Biochemist: The target is a bacterial RimJ/RimL family protein N-acetyltransferase: MRIRNFVPSDAEYIIGWLSDEREFRLWCADRYDHFPIIADDIIERYFEDSKGGRFLPFTAEDENGSVIGHFILRYPSDDKAVLRLGFVILDKSARGKGFGCEMVGLAKKYASEVLNARKLTLGVFENNTSAYKCYLSAGFVPSGEYDSFQVFGENWKSIEMEVTF

The starting binder is a nanobody, numbered sequentially rather than by an antibody scheme: EVQLVESGGGLVQPGRSLTLSCAASGFTIRGADMGWYRQAPGKQRELVAAIGSLRIKYADSVKGRFTISRDNAKNSIYLQMNSLRPEDTALYYCARIEDFRYTDVADYWGQGTQVTVSS

Predicted starting complex, target first:
């Protein structure tokens, strides 16, 4: 697996991986207020958010150059030592094979070695058990902080996780 | 160009109500995190309320008295302020929040609207 910068044509792959509104909310939390979204919604958001160099979208490819995953790194504050991992998703055919943990490992390596971060943070819904286990095995630990969202008339708890370098 | 324009401030007596409005231009508030902040004389700017698509947050000092709302069609957010007290006297700012957890950092700020609560 290798990572590269996101390009607009990658948005259609991400849309194809998001066929279920529950999966969509697990992926984006409240970043989009509607479902479904289209590729242009992703392209326009990423173009706007990437201004100023504080939002960095990536695409993951397999050994054959096929697009299999996506994530972003962003600066959540003025502290350049802290980055946040978000919008983590895999092609459905790549799930459950360890590729998620591999991709998160590459995101950690990029954050620490290329961007010189001291800490990488993320939020994961507690009802997203597979992602939570993946982040644990990748070395993330719960920080003890939580966030709360109203999703489908339910209260979804997001667990804050972090890793230090 | 991004602009945030606050309105609805003024001088009111304690126990009265005000509604603040913030009109956004140069971006859509749909899918953005937005907030109301205030700065009293000699104090640091503090979060009053924040609103995302699926979450709302209030400072403890205003909980139960203030209500944040959004109207995506008008590209605006509002702050309904009830049971106003002298300690609510401040310059009130609208902001686009970059991260809901780091509320002292925002992408864009309005110019502010003054609220004065005095007998």
């Amino acid at each position: 697996m290798r990572i590269r910068n996101f390009v607009p044509s990658d948005a259609e792959y991400i849309i194809g991986w998001l066929s279920d509104e529950r999966e969509f909310r697990l992926w984006c939390a409240d970043r989009y207020d509607h479902f479904p979204i289209i590729a242009d919604d992703i392209i326009e958001r990423y173009f706007e958010d990437s201004k100023g160099g504080r939002f960095l979208p990536f695409t993951a490819e397999d050994e054959n150059g096929s697009v299999i995953g996506h994530f972003i790194l962003r600066y959540p504050s003025d502290d350049k030592a802290v980055l946040r991992l978000g919008f983590v998703i895999l092609d459905k055919s790549a799930r459950g094979k360890g590729f998620g943990c591999e991709m998160v490992g590459l995101a950690k390596k990029y954050a620490s070695e290329v961007l010189n971060a001291r800490k990488l943070t993320l939020g994961v819904f507690e009802n997203n058990t597979s992602a939570y286990k993946c982040y644990l095995s990748a070395g993330f630990v719960p920080s003890g902080e939580y966030d709360s969202f109203q999703v489908f008339g339910e209260n979804w708890k997001s667990i804050e996780m972090e890793v230090t370098f | 160009e991004v602009q945030l324009v606050e309105s609805g401030g003024g001088l009111v007596q304690p126990g009265r109500s005000l509604t603040l409005s913030c009109a956004a231009s140069g971006f859509t508030i749909r899918g953005a995190d937005m907030g109301w902040y205030r700065q009293a004389p000699g104090k640091q700017r503090e979060l009053v309320a924040a609103i995302g698509s699926l979450r709302i947050k209030y400072a403890d000092s205003v909980k139960g008295r203030f209500t944040i709302s959004r109207d995506n069609a008008k590209n605006s957010i509002y702050l309904q302020m009830n049971s106003l007290r002298p300690e609510d006297t401040a310059l009130y700012y609208c902001a686009r929040i970059e991260d809901f957890r780091y509320t002292d950092v925002a992408d864009y700020w309005g110019q502010g609207t003054q609220v004065t609560v005095s007998s």

Where does it sit?

Structural biologist: On a highly charged surface. CDR1 and CDR2 meet the target's loop from D30 to H34, and CDR2 also reaches the strand around F149. CDR3 lies against target R74, P76 and S77 and the acidic E145 and E160. Nothing here is measured: every structure and effect on binding is a prediction.

Biochemist: Does a variant with R to H at position 55 and D to Y at position 99 gain or lose affinity?

Structural biologist: Binder R55 forms salt bridges with target D30 and D147, and D99 with target R74. Predicted affinity falls sharply, and no reliable pose emerges. Losing those charge pairs is a plausible cause.

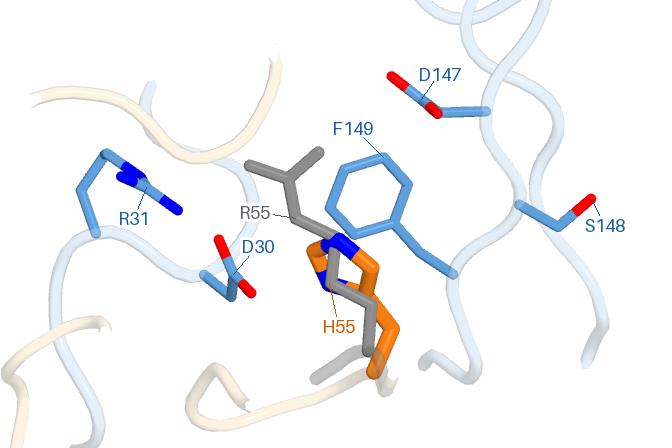
R to H at position 55 near target D30, D147 and F149, with the old side chain gray, the new orange and target residues blue. Dashes in these pictures mark polar contacts in a single prediction; the description keeps to bonds found in a majority of the models.

Biochemist: Is binding tighter with R to H at position 30, G to K at 52, L to F at 54 and D to T at 99?

Structural biologist: R30 pairs with target D33, G52 grazes target D30, L54 rests on target R25 and D30, and D99 pairs with target R74. No, modelled binding is far weaker. Without a trustworthy pose, I cannot single out a mutation.

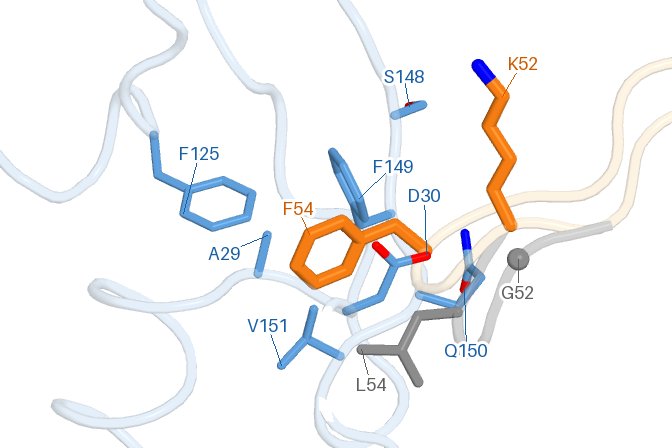
L to F at position 54 and G to K at 52, overlaid on the earlier pose near target D30, F149 and Q150.

Biochemist: What would you expect from R to K at position 55 with R to L at 101?

Structural biologist: R55 bridges target D30 and D147, and R101 bridges target E145 and E160. Expect much weaker binding. The binder's placement becomes uncertain, so keeping a positive charge at 55 is apparently insufficient in this combination.

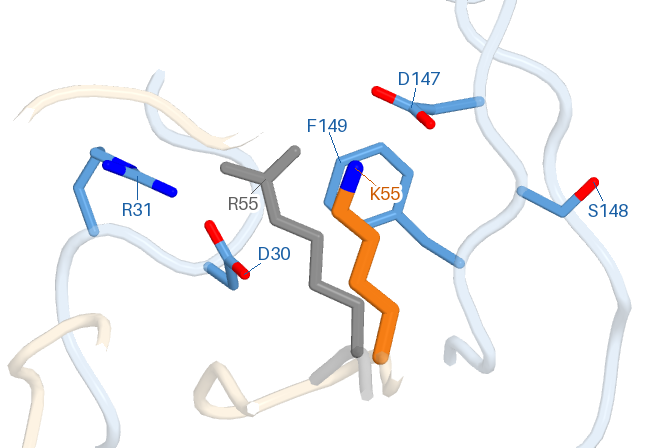
R to K at position 55, beside target D30, D147 and F149.

Biochemist: How do L to Y at position 54 and D to F at 99 affect the favourability of binding?

Structural biologist: L54 touches target R25 and D30, while D99 touches target R74 and P76. Computed favourability drops steeply, with no convincing pose. The rings may fit poorly, and phenylalanine cannot replace a salt bridge.

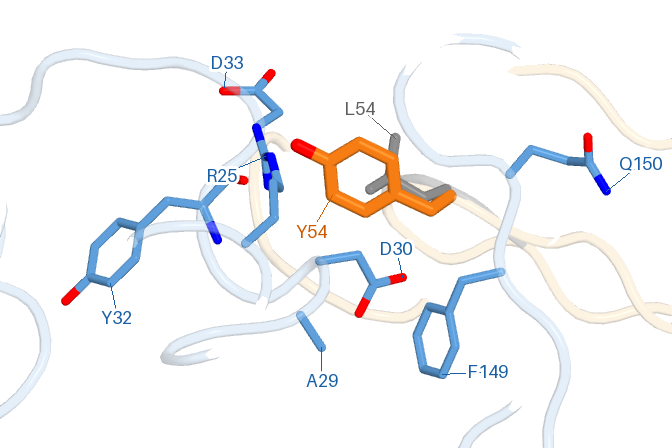
L to Y at position 54, overlaid on the earlier pose near target R25, D30 and Q150.

Biochemist: Does D to V at position 99 with V to N at 105 gain or lose affinity?

Structural biologist: D99 pairs with target R74, and V105 only brushes target S77 and D78. The variant loses predicted affinity. V99 still touches target R74, and N105 hydrogen-bonds to the backbone of target P76, but these probably cannot repay the lost charge pair.

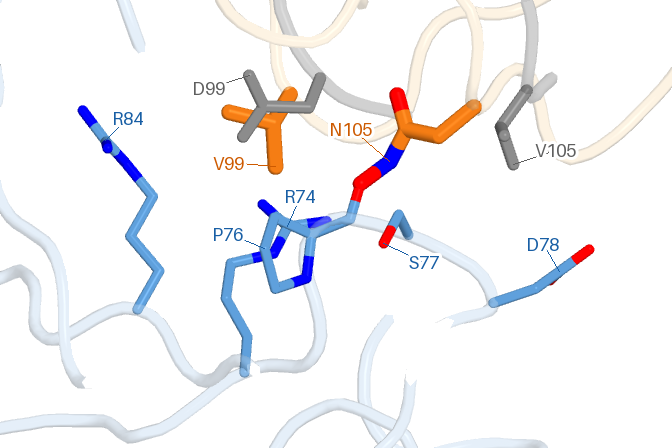
D to V at position 99 and V to N at 105, with target R74, P76 and S77.

Biochemist: Take G to W at position 31, R to W at 55, E to Y at 98 and D to Q at 99. Tighter?

Structural biologist: G31's backbone bonds to target R45, E98 pairs with target R54, and R55 and D99 hold their salt bridges. No, predicted binding is far looser. No dependable pose remains, perhaps because several charge pairs vanish as bulky rings arrive.

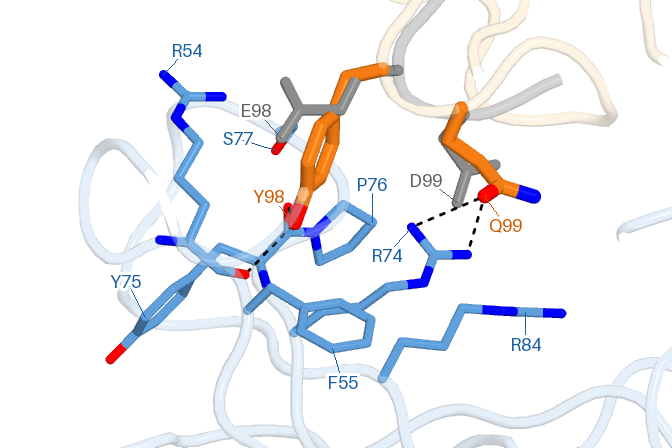
E to Y at position 98 and D to Q at 99, near target R54, R74 and P76.

Biochemist: What should I expect from S to G at position 53 and R to K at 101?

Structural biologist: S53 hydrogen-bonds to target D30 and touches target D33; R101 bridges target E145 and E160. Expect weaker binding. G53 keeps only its backbone bond, and K101 keeps a salt bridge only to target E145. Thinner packing around CDR2 may contribute.

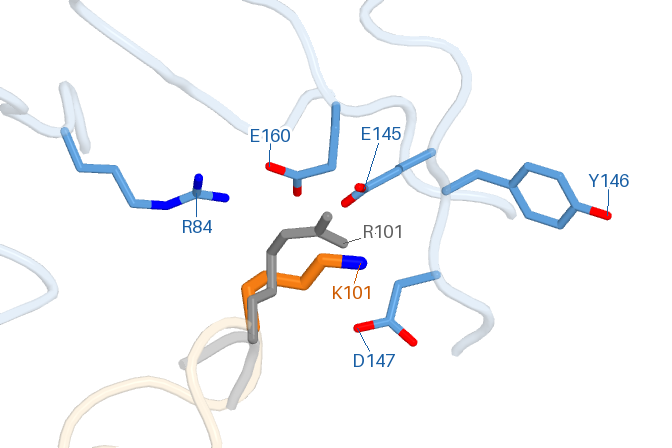
R to K at position 101, facing target E145, D147 and E160.

Biochemist: How does favourability respond to R to Y at position 55 and Y to T at 102?

Structural biologist: Besides its salt bridges, R55 leans on target F149, while Y102 covers target P76 and S77. Modelled favourability goes far down. The pose is unresolved, and either loss could be responsible.

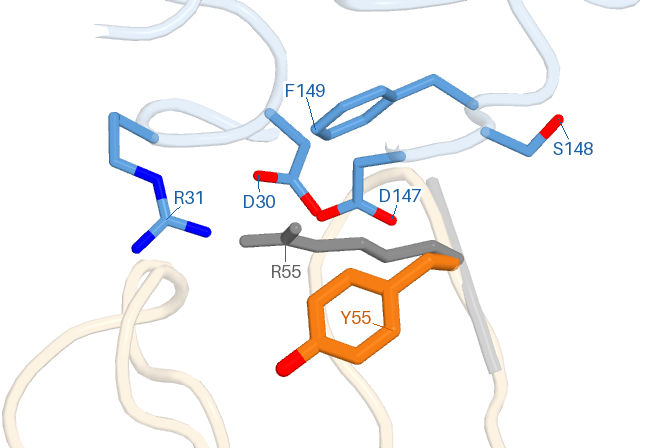
R to Y at position 55, overlaid on the earlier pose beside target D30, D147 and F149.

Biochemist: Is affinity gained or lost with D to Y at position 33 and S to N at 53?

Structural biologist: Binder D33 pairs with target R31 but sits near the like-charged target D30, which S53 hydrogen-bonds. Predicted affinity rises, and this replaces the start as the working design. Y33 hydrogen-bonds to target D30 and lies against both D30 and R31, while N53 keeps serine's contacts. Relieving repulsion probably helps, though neither mutation is isolated.

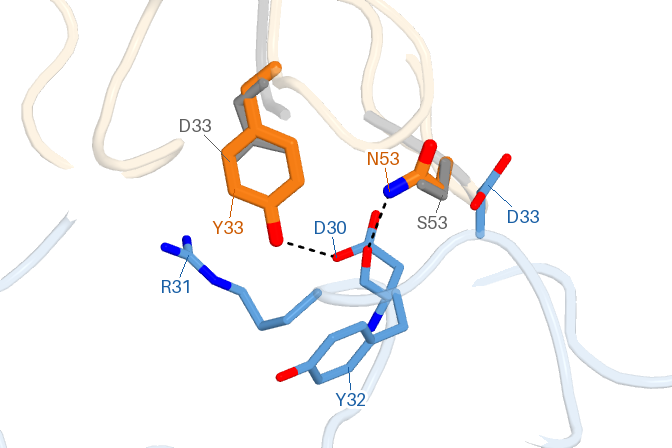
S to N at position 53 and D to Y at 33, against target D30, R31 and D33.

Biochemist: Does G to Y at position 31 with R to N at 101 bind more tightly than that?

Structural biologist: G31 now skims target R31 and D33, and R101 bridges target E145, D147 and E160. No, about as tightly in the prediction, so the working design stays. Y31 rests on target Y32 and R45, while N101 hardly reaches the target. Either new packing offsets the lost bridges, or they are worth little with target R84 repelling the arginine.

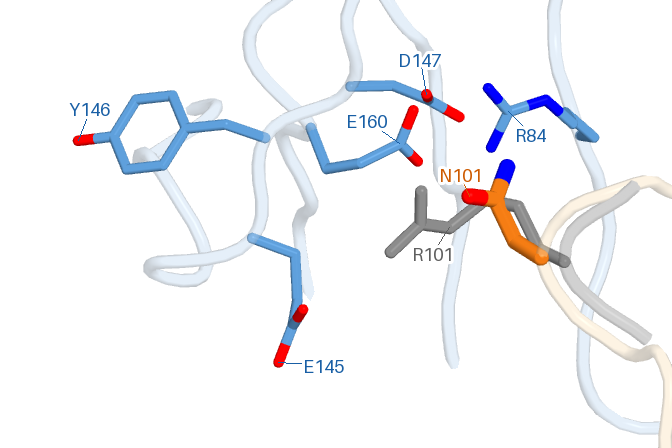
R to N at position 101, near target R84, E145, D147 and E160.

Biochemist: What would Y to E at position 33 and Y to V at 102 do?

Structural biologist: Y33 sits on target D30 and R31, and Y102 on target P76 and S77. Expect much weaker binding. E33 pairs with target R31 but puts negative charge back beside target D30, and V102 makes no lasting contact. Both plausibly hurt.

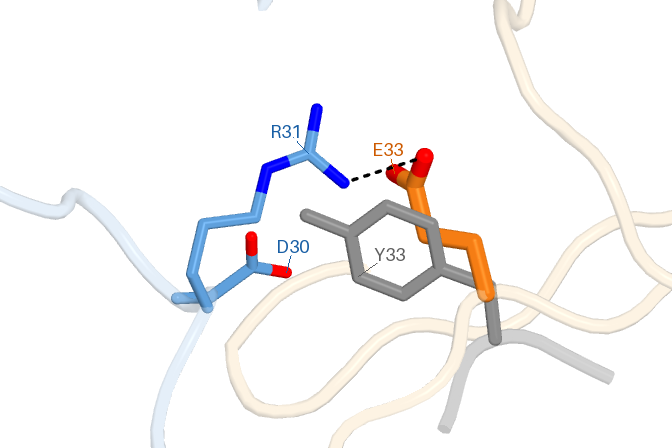
Y to E at position 33, beside target D30 and R31.

Biochemist: How is favourability affected by R to Y at position 101 and Y to M at 102?

Structural biologist: R101 engages the target's acidic cluster, and Y102 its P76 and S77. Computed favourability falls a long way. Yet Y101 hydrogen-bonds to target D147, and M102 keeps tyrosine's partners. Since the N101 variant tolerates losing the same salt bridges, the contacts explain this poorly.

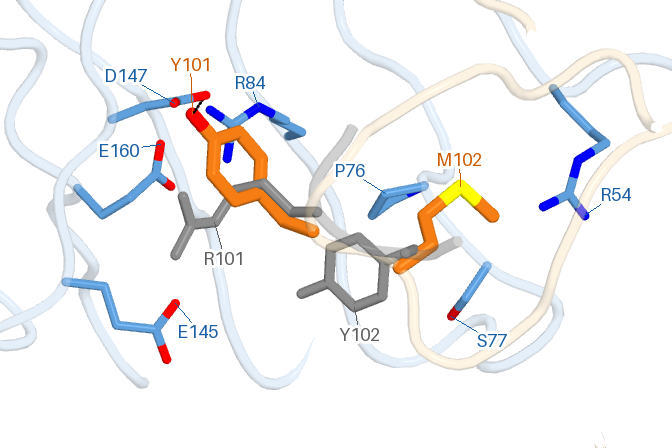
R to Y at position 101 and Y to M at 102, with target P76, S77, D147 and E160.

Biochemist: Consider G to N at position 31, E to L at 98, Y to H at 102 and A to V at 106. Gain or loss?

Structural biologist: G31 grazes the target's loop, E98's backbone now bonds to target R31, Y102 covers target P76 and S77, and A106 has no stable contact. Predicted affinity improves, and all four mutations carry forward. N31 meets target R31 and Y32 and bonds to target D33's backbone. L98 lies against target R54, H102 keeps tyrosine's partners, and V106 stays unengaged. The added packing may help, but credit cannot be divided.

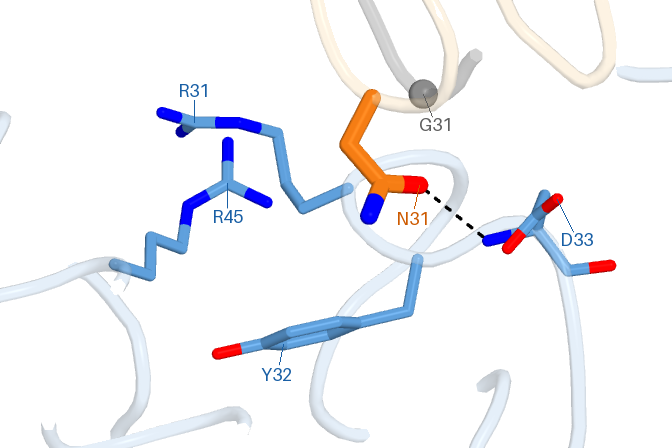
G to N at position 31, among target R31, Y32, D33 and R45.

Biochemist: Is binding tighter with N to D at position 53, L to N at 54, D to W at 99 and V to H at 105?

Structural biologist: N53 touches target D30 and D33; L54 touches target R25, D30 and F149; D99 pairs with target R74; and V105 rests on target S77 and D78. No, modelled binding is far weaker, without a credible pose. An acid beside two target aspartates could be one cause.

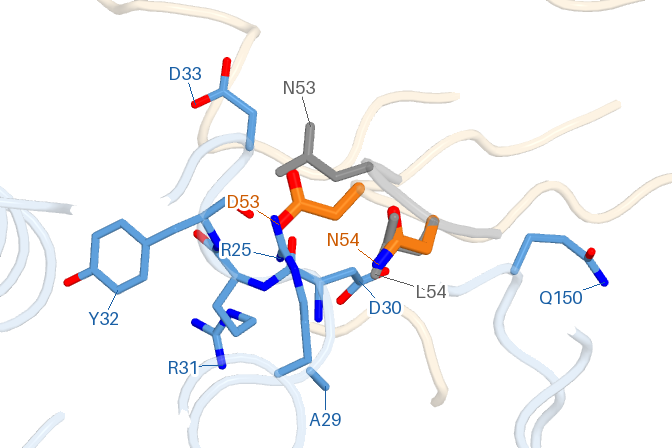
L to N at position 54 and N to D at 53, overlaid on the earlier pose near target R25, D30 and D33.

Biochemist: What do you expect from I to F at position 29 and D to E at 104?

Structural biologist: Neither old residue touches the target consistently. Expect stronger binding, making this the working design. F29 remains unengaged and E104 just brushes target S77. However, binder T28 gains hydrogen bonds to target E48, and binder R30 switches its salt bridge from target D33 to D41. An indirect rearrangement of CDR1 may be responsible.

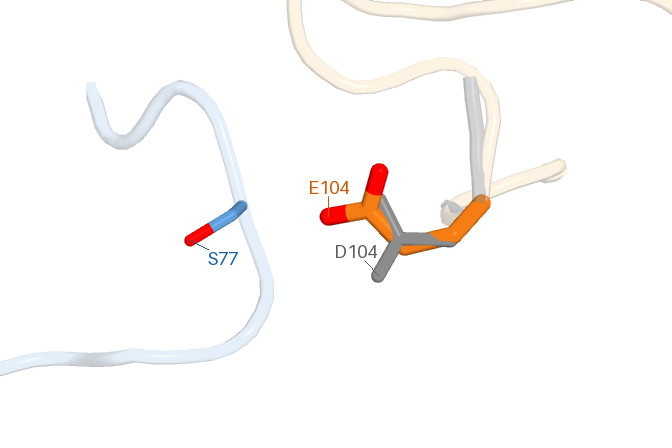
D to E at position 104, near target S77.

Biochemist: How does favourability change with N to G at position 31 and H to R at 102?

Structural biologist: N31 now rests on target R45 and bonds to it through the backbone; H102 covers target P76 and S77. Predicted favourability goes down. G31's backbone bonds to target R31 instead, R102 hydrogen-bonds to target S77, and binder R30 loses its bridge to target D41. Reduced packing probably contributes.

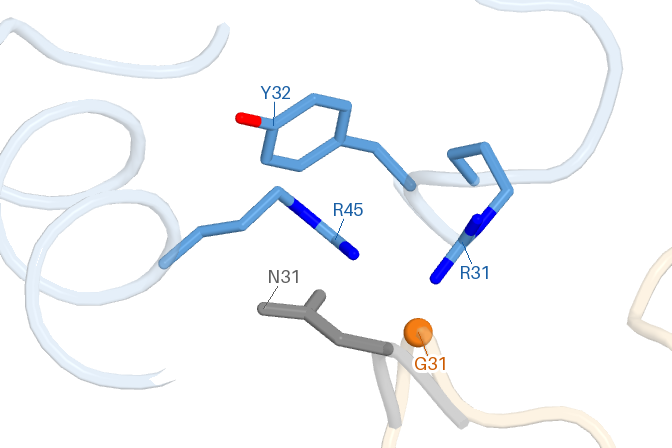
N to G at position 31, with target R31, Y32 and R45.

Biochemist: Which design comes out best overall?

Structural biologist: The one carrying F29, N31, Y33, N53, L98, H102, E104 and V106. Its modelled interface is confident, and its predicted binding is far better than the start's: EVQLVESGGGLVQPGRSLTLSCAASGFTFRNAYMGWYRQAPGKQRELVAAIGNLRIKYADSVKGRFTISRDNAKNSIYLQMNSLRPEDTALYYCARILDFRHTEVVDYWGQGTQVTVSS

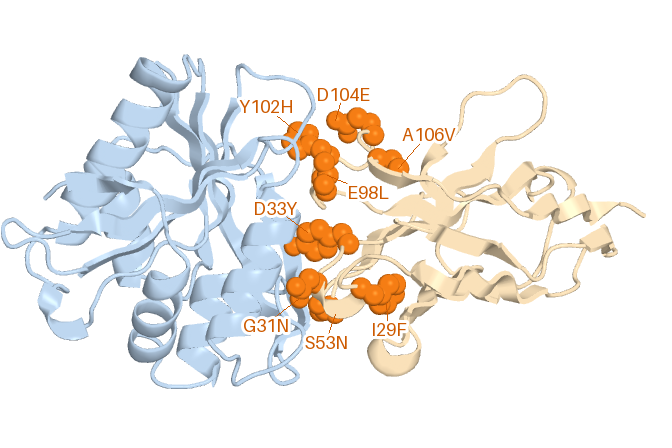
The whole final complex, with the target pale blue, the binder pale orange and side chains that differ from the start as orange spheres.

Biochemist: So what does this target want?

Structural biologist: The predictions favor surrounding target D30 with neutral hydrogen-bonding side chains, binder Y33 and N53, plus an arginine at 55 that also reaches target D147. They favor leucine at 54 against target R25 and F149, aspartate at 99 opposite target R74, and a ring at 102, histidine or tyrosine, over target P76 and S77. Binder T28, R30 and N31 add polar contacts with target E48, D41 and R45, while R101's salt bridges appear negotiable.

They argue against an acid at binder position 33, and against replacing L54, R55 or D99, since every variant doing so fares worse. Because the mutations always come in groups, each of these preferences remains an inference.